The surface covered by this minibinder is a stretch of beta strands and neighboring loops on a DUF3109 family protein from Bacteroidota. It mixes hydrophobic side chains with polar ones and exposed backbone.

Target sequence: MYLVGSVLVSDDVVEEQFACDLNACKGACCWEGDFGAPLEADELARLEEVYPEVAPLLSAAGRAAIAEQGLYTENETADGHDTPLIDNAACAYMTYDELGTAQCGIELAHRAGKIDWKKPISCHLYPIRVKANKQAGFEALNYDRWDICSAACTKGAKEKIRVFEFARPALIRKYGEAWYEELEAAVMEL

The 89-residue starting binder: GSGNYPIPKNPEEAERLEKESLDEIERLAKEALELRRKGKRKEFLKVLREAAQEIHDLAMSFYYTGNLSEKQASIIRTVLRLYGEEFNN

Modelled complex:
């Protein structure tokens, strides 16, 4: 386990191999699972701000789910918020490209230059999960194993890509480039 | 490890599992400080790693509420400070 600044990074994050294989899974993480994407507190206001630009890119079912449930919902522990689901399945912000691959409607609006927010940080970090504790002043990172991502584990092993290397853009977005370089340096010394 | 934390069957089990983990963190922290005071450096570093690992496992668990007493928060801060001093280059 590594401590970089105040962030505890599990060995799995730096040792396990993973690279997304959208050709195999077709973006299944957007419709598989029992809960929406976790949202950080500052992302709630961001989502409210950008929704007018995102809404036209969503499915009719996604917009209807949002109209019924709101832009975000309280999670089961009431300690945070998640994105809403369509019929307890797909994320309401999910859409499909012309190849049938699931993609985030927020990210579509971003790529179209309509907003300056790419997607929820939790979706960008996946398969890395983050838990923060303000009282003790730390965060914890771990690798989430999900059967729908088995092809990603195979691709990561074949290409020798570790989880933290795959997630480099997301880790830099969350913690900065200096933090990521410190993690890299610590991993290479072992 | 990732992904294999106990899933509590009910709120009472969740509360028990959280208490057991916090009690274990406190026990390991006290043991580490005693070993350091005695100059047992190898044993100190081993127990310190175990304490830091228990903190990470609790934080990632399904039974962790995030609500700490000030004593519990202080113990965790102490473990992580010591861990950083010994294992950061």
């Amino acid at each position: 386990m590594y401590l970089v600044g105040s962030v505890l990074v599990s060995d799995d994050v730096v040792e396990e191999q993973f690279a997304c294989d959208l050709n195999a899974c077709k973006g299944a993480c957007c419709w598989e699972g029992d809960f929406g994407a976790p949202l950080e507190a500052d992302e709630l206001a961001r989502l409210e701000e950008v929704y007018p630009e995102v809404a036209p890119l969503l499915s009719a079912a996604g917009r209807a789910a949002i109209a019924e449930q709101g832009l975000y919902t309280e999670n089961e522990t009431a300690d945070g918020h998640d994105t809403p689901l369509i019929d307890n399945a797909a994320c309401a912000y999910m859409t499909y490209d012309e190849l049938g691959t699931a993609q985030c409607g927020i990210e579509l609006a971003h790529r179209a230059g309509k907003i300056d927010w790419k997607k929820p940080i939790s979706c960008h970090l996946y398969p890395i999960r983050v838990k923060a504790n303000k009282q003790a002043g730390f965060e914890a990172l771990n690798y989430d194993r999900w059967d729908i991502c088995s092809a990603a584990c195979t691709k990561g092993a074949k290409e020798k890509i570790r989880v933290f290397e795959f997630a480099r853009p997301a880790l830099i977005r969350k913690y900065g480039e200096a933090w990521y370089e410190e993690l890299e340096a610590a991993v290479m010394e072992l | 490890g990732s992904g294999n934390y106990p899933i509590p069957k009910n709120p009472e089990e969740a509360e028990r599992l959280e208490k057991e983990s916090l009690d274990e963190i406190e026990r390991l922290a006290k043991e580490a400080l005693e070993l350091r005071r005695k100059g047992k450096r190898k044993e100190f570093l081993k127990v310190l790693r175990e304490a830091a690992q228990e903190i990470h496992d609790l934080a990632m668990s399904f039974y962790y509420t995030g609500n700490l007493s000030e004593k519990q928060a202080s113990i965790i801060r102490t473990v992580l400070r010591l861990y950083g001093e010994e294992f950061n280059n």

Each round mutated the best design so far, the current lead. All structures and effects described here were computed, and none was confirmed by experiment.

Round 1 made Ser2Tyr in the binder's N-terminal loop, where serine hydrogen-bonded to target Asp12 and Arg145. Modeling suggested that the binder gained affinity, and this became the current lead. The pose shifted, and the tyrosine settled against target Gly36, Ala37 and Cys123. The ring may have helped by burying more surface, though its effect was hard to separate from the shift.

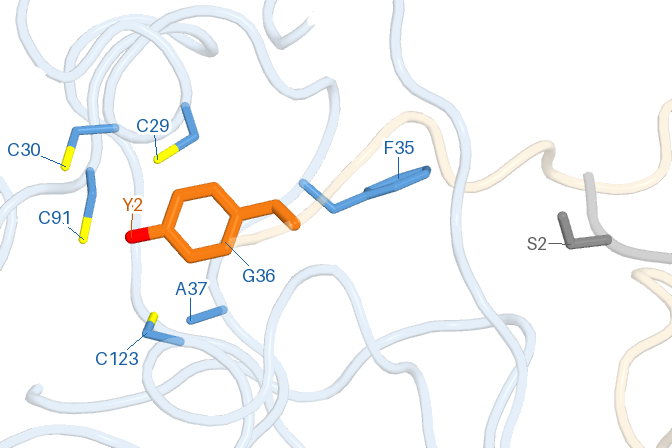
Ser2Tyr near target Gly36, Ala37 and Cys123, with the old binder laid onto the new pose, the old side chain gray, the new one orange and target residues blue. In every panel, a dashed line is a polar contact in that particular model; the text goes by what most predictions agree on, which may be fewer bonds.

Round 2 tried Arg77His in helix 3, where arginine hydrogen-bonded to the backbone of target Gln135 and rested on Ala136. The mutation was predicted to impair binding severely and was dropped. Histidine only grazed target Ala136, probably being too short to reach the backbone as arginine had.

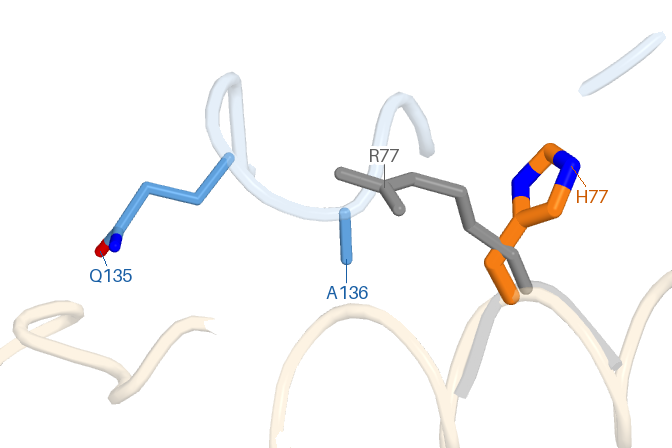
Arg77His beside target Gln135 and Ala136.

Round 3 combined Ile55Leu/His56Ile/Leu68His/Ser69His. In binder helix 2, Ile55 touched target Phe138, while His56 lay among target Met1, Leu8, Ala140 and Asn142 and hydrogen-bonded to the Leu141 backbone. Binder Leu68 bonded through its backbone to target Gln135, which binder Ser69 brushed. With these mutations, predicted binding appeared greatly diminished, and the lead stood. The binder could not be placed reliably, so no contacts explained the loss.

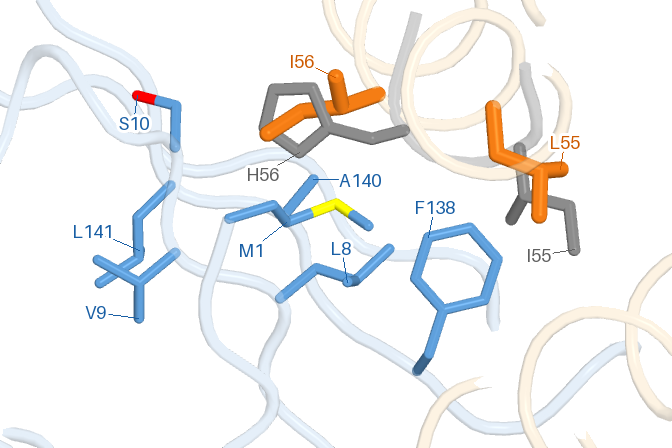
His56Ile and Ile55Leu with target Met1, Leu8, Phe138 and Leu141.

Round 4 made Tyr2Phe/Asn4Lys/Ile55Trp/His56Ile. Binder Tyr2 lay on target Gly36, Ala37 and Cys123, binder Asn4 skimmed target Gly33, Asp34 and Trp146, and Ile55 and His56 held the strand contacts just described. The set was computed to be highly unfavorable and was discarded. Again, no trustworthy pose emerged. This round and the previous one both replaced binder Ile55 and His56, casting suspicion on that pair without isolating either.

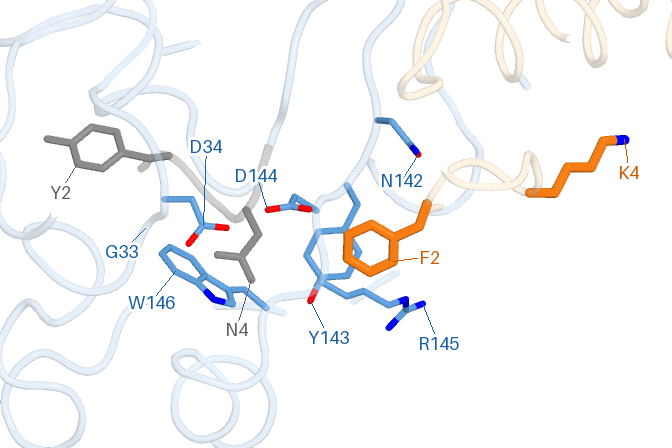
Tyr2Phe and Asn4Lys near target Gly33, Asp34 and Trp146, with the variant laid onto the earlier design's pose.

Round 5 tested Tyr5Glu, replacing a loop residue that leaned on target Phe35. Modeling suggested that the binder roughly retained its affinity, and the lead was unchanged. The glutamate formed a salt bridge with target Arg129, which plausibly made up for the lost aromatic contact.

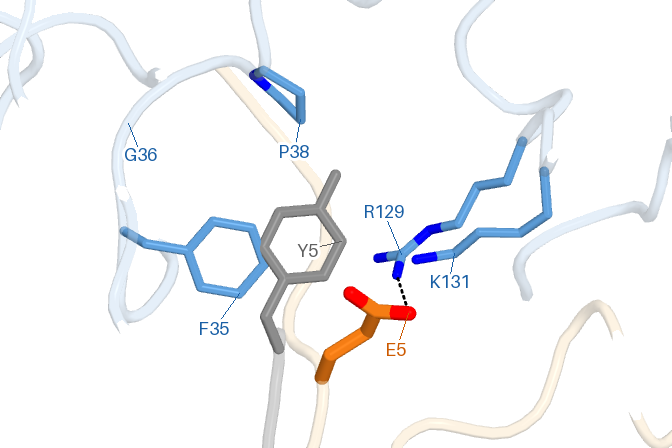
Tyr5Glu with target Phe35 and Arg129.

Round 6 introduced Tyr2Ser/Ile7Thr/Gln53Arg/Thr65Ser. Besides the tyrosine on target Gly36, Ala37 and Cys123, this replaced an isoleucine on target Phe35, a glutamine grazing target Met1 and a threonine grazing target Asp79. Predicted binding hardly moved, and the lead stayed. In a shifted pose, binder Ser2 hydrogen-bonded to target Asn142, while the other new residues made little or no contact. Tyrosine therefore seemed dispensable in this setting.

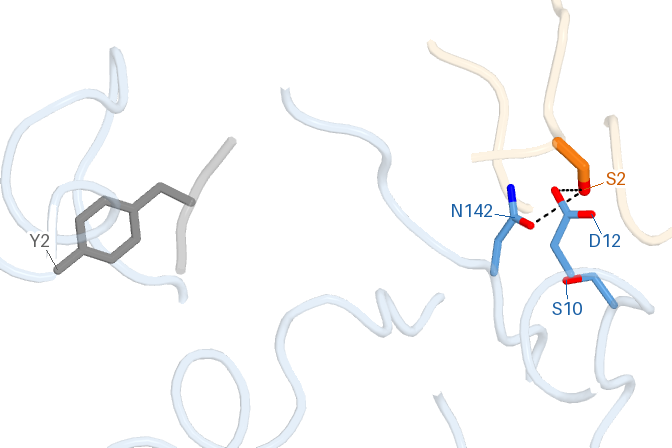
Tyr2Ser near target Ser10, Asp12 and Asn142, with the old binder laid onto the new pose.

Round 7 paired Ala59Glu/Tyr83Val. The alanine, in helix 2, touched target Phe138. The tyrosine, in helix 3, met target Leu3 and hydrogen-bonded to the Met1 backbone. With both mutations, modeled binding appeared essentially unaffected, and neither was kept. Glutamate reached across target Lys131, Phe138 and Ala140 and bonded to Asn133, while valine retained only the Leu3 contact. A gain at one site may have offset a loss at the other.

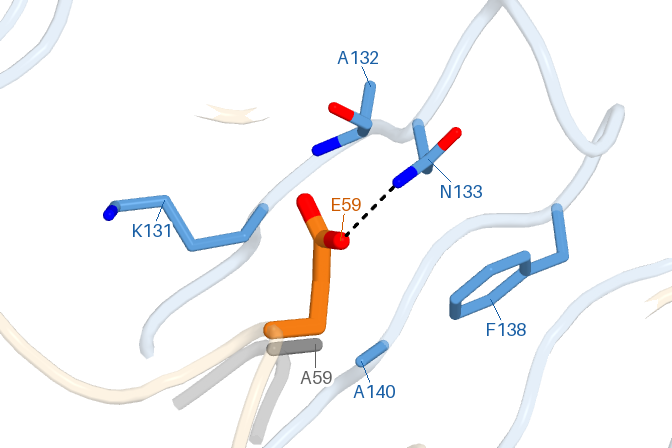
Ala59Glu among target Lys131, Asn133, Phe138 and Ala140.

Round 8 made Tyr5Val/Glu70Leu/Ala73Leu/Arg77Gln. The tyrosine touched target Phe35, the glutamate brushed target Gln135, and the alanine and arginine both engaged target Gln135 and Ala136. The combination was predicted to be unfavorable and was set aside. The pose shifted, binder Val5 and Leu70 found no steady partners, and Gln77 lacked arginine's bond to the target backbone. That echoed round 2, although the other mutations could share the blame.

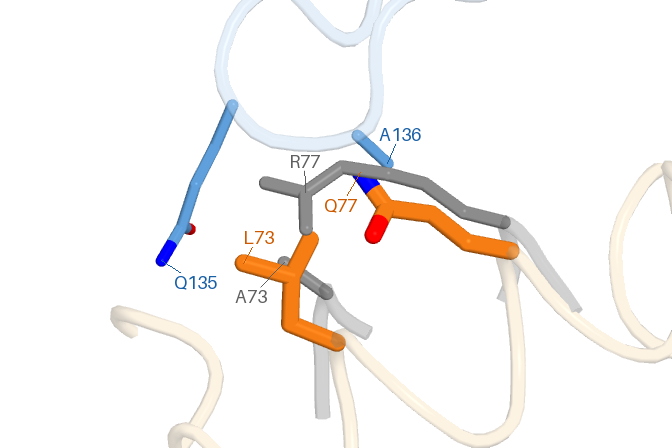
Ala73Leu and Arg77Gln beside target Gln135 and Ala136.

Round 9 tried Ala52Ile/Ala59Met/Met60Phe/Asn88Arg. Along binder helix 2, Ala52 barely reached target Met1 and Leu8, Ala59 touched target Phe138, and Met60 lay over target Arg129, Lys131, Ala140 and Asn142. Binder Asn88 hydrogen-bonded to the backbone of target Leu3. Modeling suggested a gain in affinity, making this the current lead.

The isoleucine now rested against target Met1 and Leu8, the methionine spanned target Lys131 to Asn133 plus Phe138 and Ala140, and the phenylalanine added target Val130 and Leu141. The arginine bonded to the backbone of target Gly5. Fuller hydrophobic packing over the strands was a likely cause, but no single mutation could be credited.

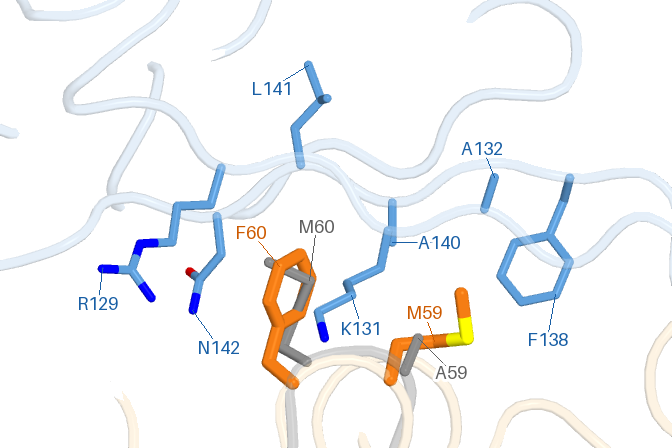
Met60Phe and Ala59Met with target Arg129, Lys131, Phe138 and Ala140.

Round 10 tested Phe60Trp/Arg88Ile, changing the ring on the target strands and the arginine bonded to target Gly5. The pair was predicted to impair binding and was not kept. Tryptophan touched the same residues as phenylalanine, while isoleucine traded the hydrogen bond for contact with target Leu3. Either the extra bulk or the missing bond could have been responsible.

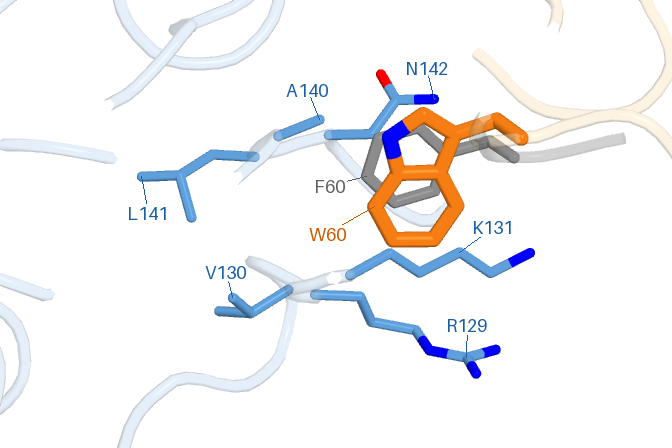
Phe60Trp with target Arg129, Lys131, Ala140 and Asn142.

Round 11 made Thr65Lys/Leu80Lys. The loop threonine skimmed target Asp79, and the leucine in helix 3 sat against target Leu8 and Phe138. With both lysines present, predicted binding appeared sharply diminished, so the lead stood. Binder Lys65 had no stable contact, and Lys80 hydrogen-bonded to the backbones of target Ser6 and Gly137 in place of leucine's packing.

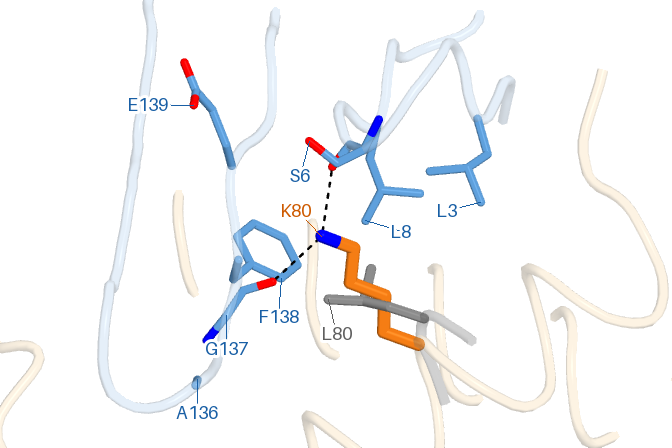
Leu80Lys with target Ser6, Leu8, Gly137 and Phe138.

Round 12 took Leu80Lys alone, again replacing the leucine on target Leu8 and Phe138. It was computed to be strongly unfavorable and was rejected. Lysine made the same backbone bonds as before, and this mutation was enough for a large predicted loss. Those bonds probably could not repay the cost of giving up hydrophobic packing and placing a charge beside a greasy patch.

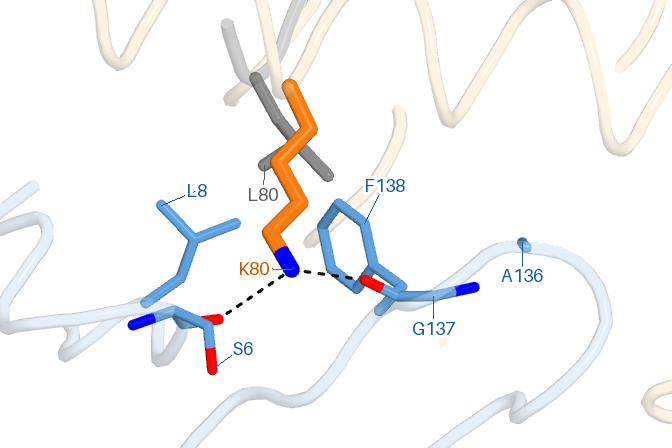
Leu80Lys near target Ser6, Leu8, Ala136, Gly137 and Phe138.

Round 13 combined Tyr2Leu/Tyr64Phe. In the current lead, binder Tyr2 touched target Ala37, Pro38, Ser122 and Arg129 and shared a backbone hydrogen bond with Phe35. Binder Tyr64 hydrogen-bonded to target Asn133. Modeling suggested that affinity rose, and the variant became the current lead.

The leucine nestled among target Cys29, Cys123, Tyr126 and Trp146, and the backbone of binder residues 1 to 3 hydrogen-bonded along the target loop at Glu32, Phe35 and Gly36. Binder Phe64 only brushed target Asn133. A better-seated N-terminus seemed the likelier explanation, though neither mutation was tested alone.

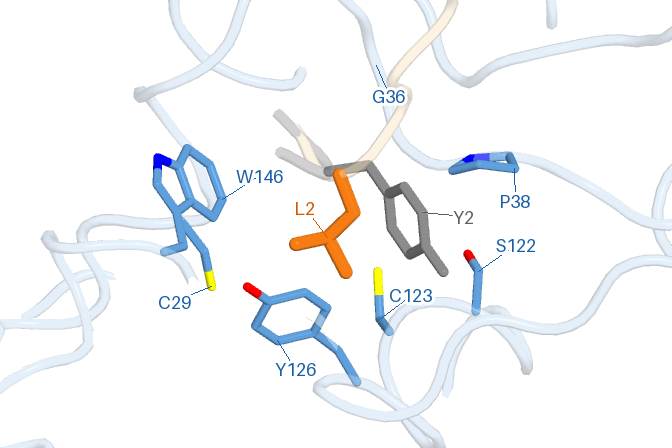
Tyr2Leu among target Cys29, Cys123, Tyr126 and Trp146.

Round 14 introduced Gly1Met/Asn4Ala/Gly66Thr/Asn89Tyr. Binder Gly1 made backbone bonds with target Cys29, Glu32 and Phe35, as binder Gly66 did with target Asn133. Binder Asn4 grazed target Phe35 and Arg129, and binder Asn89 touched target Ala186. The set was predicted to weaken binding and was dropped. The new methionine occupied target Cys29, Cys123 and Tyr126, while binder Leu2 lost its Cys123 contact and binder Gly3 its bond to target Gly36. Methionine may have competed with its neighbor for the same spot.

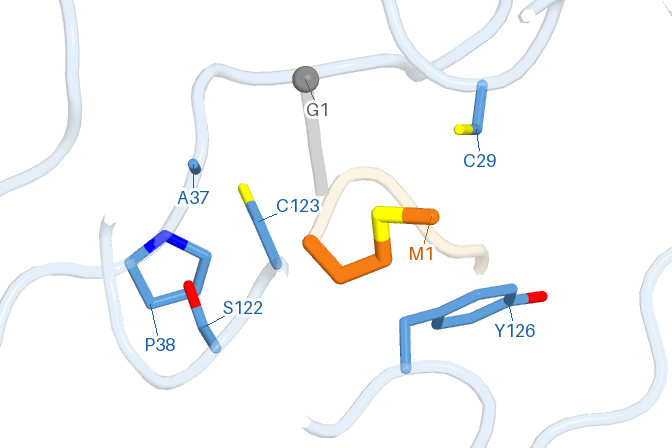
Gly1Met near target Cys29, Cys123 and Tyr126, with the old binder laid onto the new pose.

Round 15 tried Ala73Ser in helix 3, where alanine rested on target Gln135. With serine present, modeled binding appeared about the same, and the lead was retained. Serine lightly touched target Gln135 and Ala136, suggesting that either small side chain could serve here.

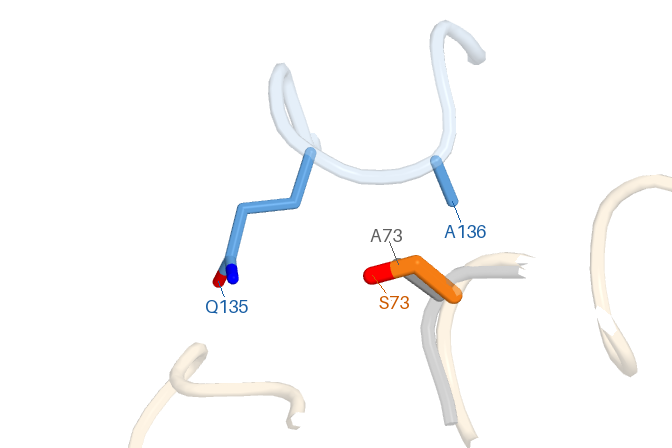
Ala73Ser beside target Gln135 and Ala136.

Round 16 tested Gly3Ser at the glycine whose backbone paired with target Gly36. The mutation was predicted to be roughly neutral and was not adopted. Serine bonded to the backbones of target Asp34, Phe35 and Gly36, while binder Gly1 switched partners. The loop seemed to exchange one hydrogen-bond network for a comparable one.

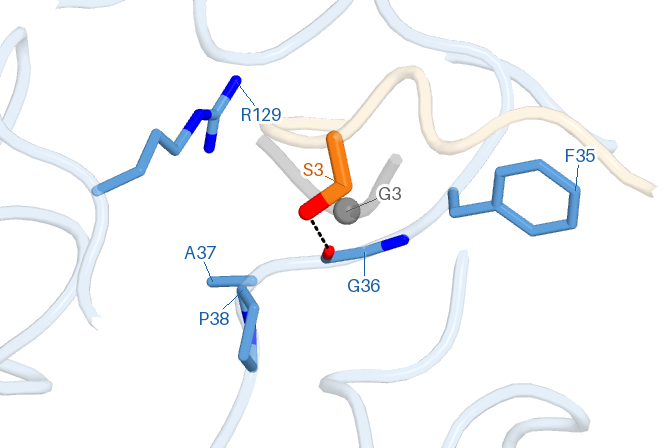
Gly3Ser with target Phe35, Gly36 and Arg129.

Round 17 swapped neighbors with Met59Phe/Phe60Met. The methionine spanned target Lys131 to Asn133, Phe138 and Ala140, and the phenylalanine covered target Arg129, Lys131 and Ala140 to Asn142. Modeling suggested a large loss of affinity, and the lead stayed. Binder Phe59 reached only target Asn133 and Phe138, and binder Met60 missed target Leu141. With composition unchanged, the likely problem was where each shape sat.

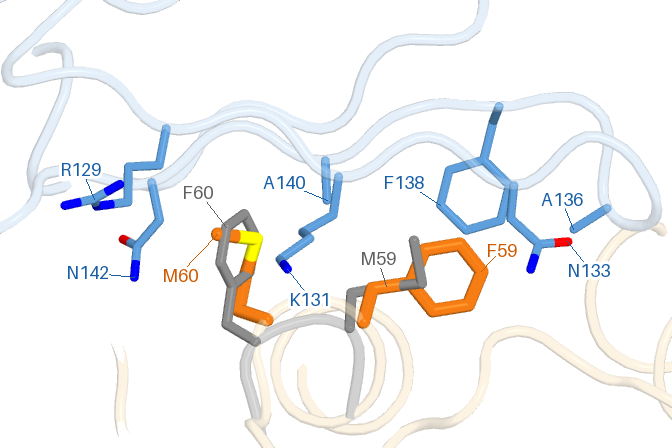
Phe60Met and Met59Phe with target Arg129, Lys131, Asn133 and Phe138.

The best design overall came from round 13. It carried Ser2Leu/Ala52Ile/Ala59Met/Met60Phe/Tyr64Phe/Asn88Arg, had a confidently modeled interface, and was predicted to bind far better than the starting binder.

Final sequence: GLGNYPIPKNPEEAERLEKESLDEIERLAKEALELRRKGKRKEFLKVLREAIQEIHDLMFSFYFTGNLSEKQASIIRTVLRLYGEEFRN

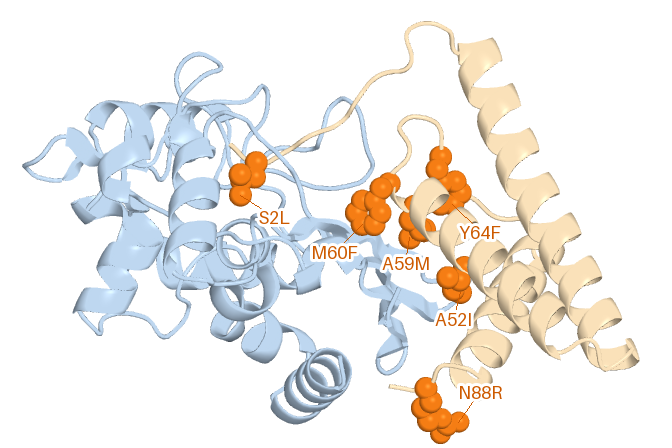
The whole final complex, with the target pale blue, the binder pale orange and side chains that differ from the start as orange spheres.

Against this target, the predictions favored close hydrophobic packing over the strands. On the binder, that meant isoleucines at 52 and 55, a flexible methionine at 59, a phenyl ring at 60, and leucine at 80 against target Leu8 and Phe138. Binder His56 and the long Arg77 supplied hydrogen bonds to target backbone. At the N-terminus, the favored arrangement put leucine at position 2 against target Cys29, Cys123, Tyr126 and Trp146, flanked by small residues that could bond along the target loop.

The clearest things to avoid were lysine at binder position 80 and the shorter histidine at 77, each tested alone. Combined mutations also argued against replacing 55 and 56 together, swapping 59 and 60 and, more tentatively, adding bulk at 1 or 60. Glutamate at 5 and serine at 3 or 73 barely changed predicted binding, leaving some room for variation at those positions.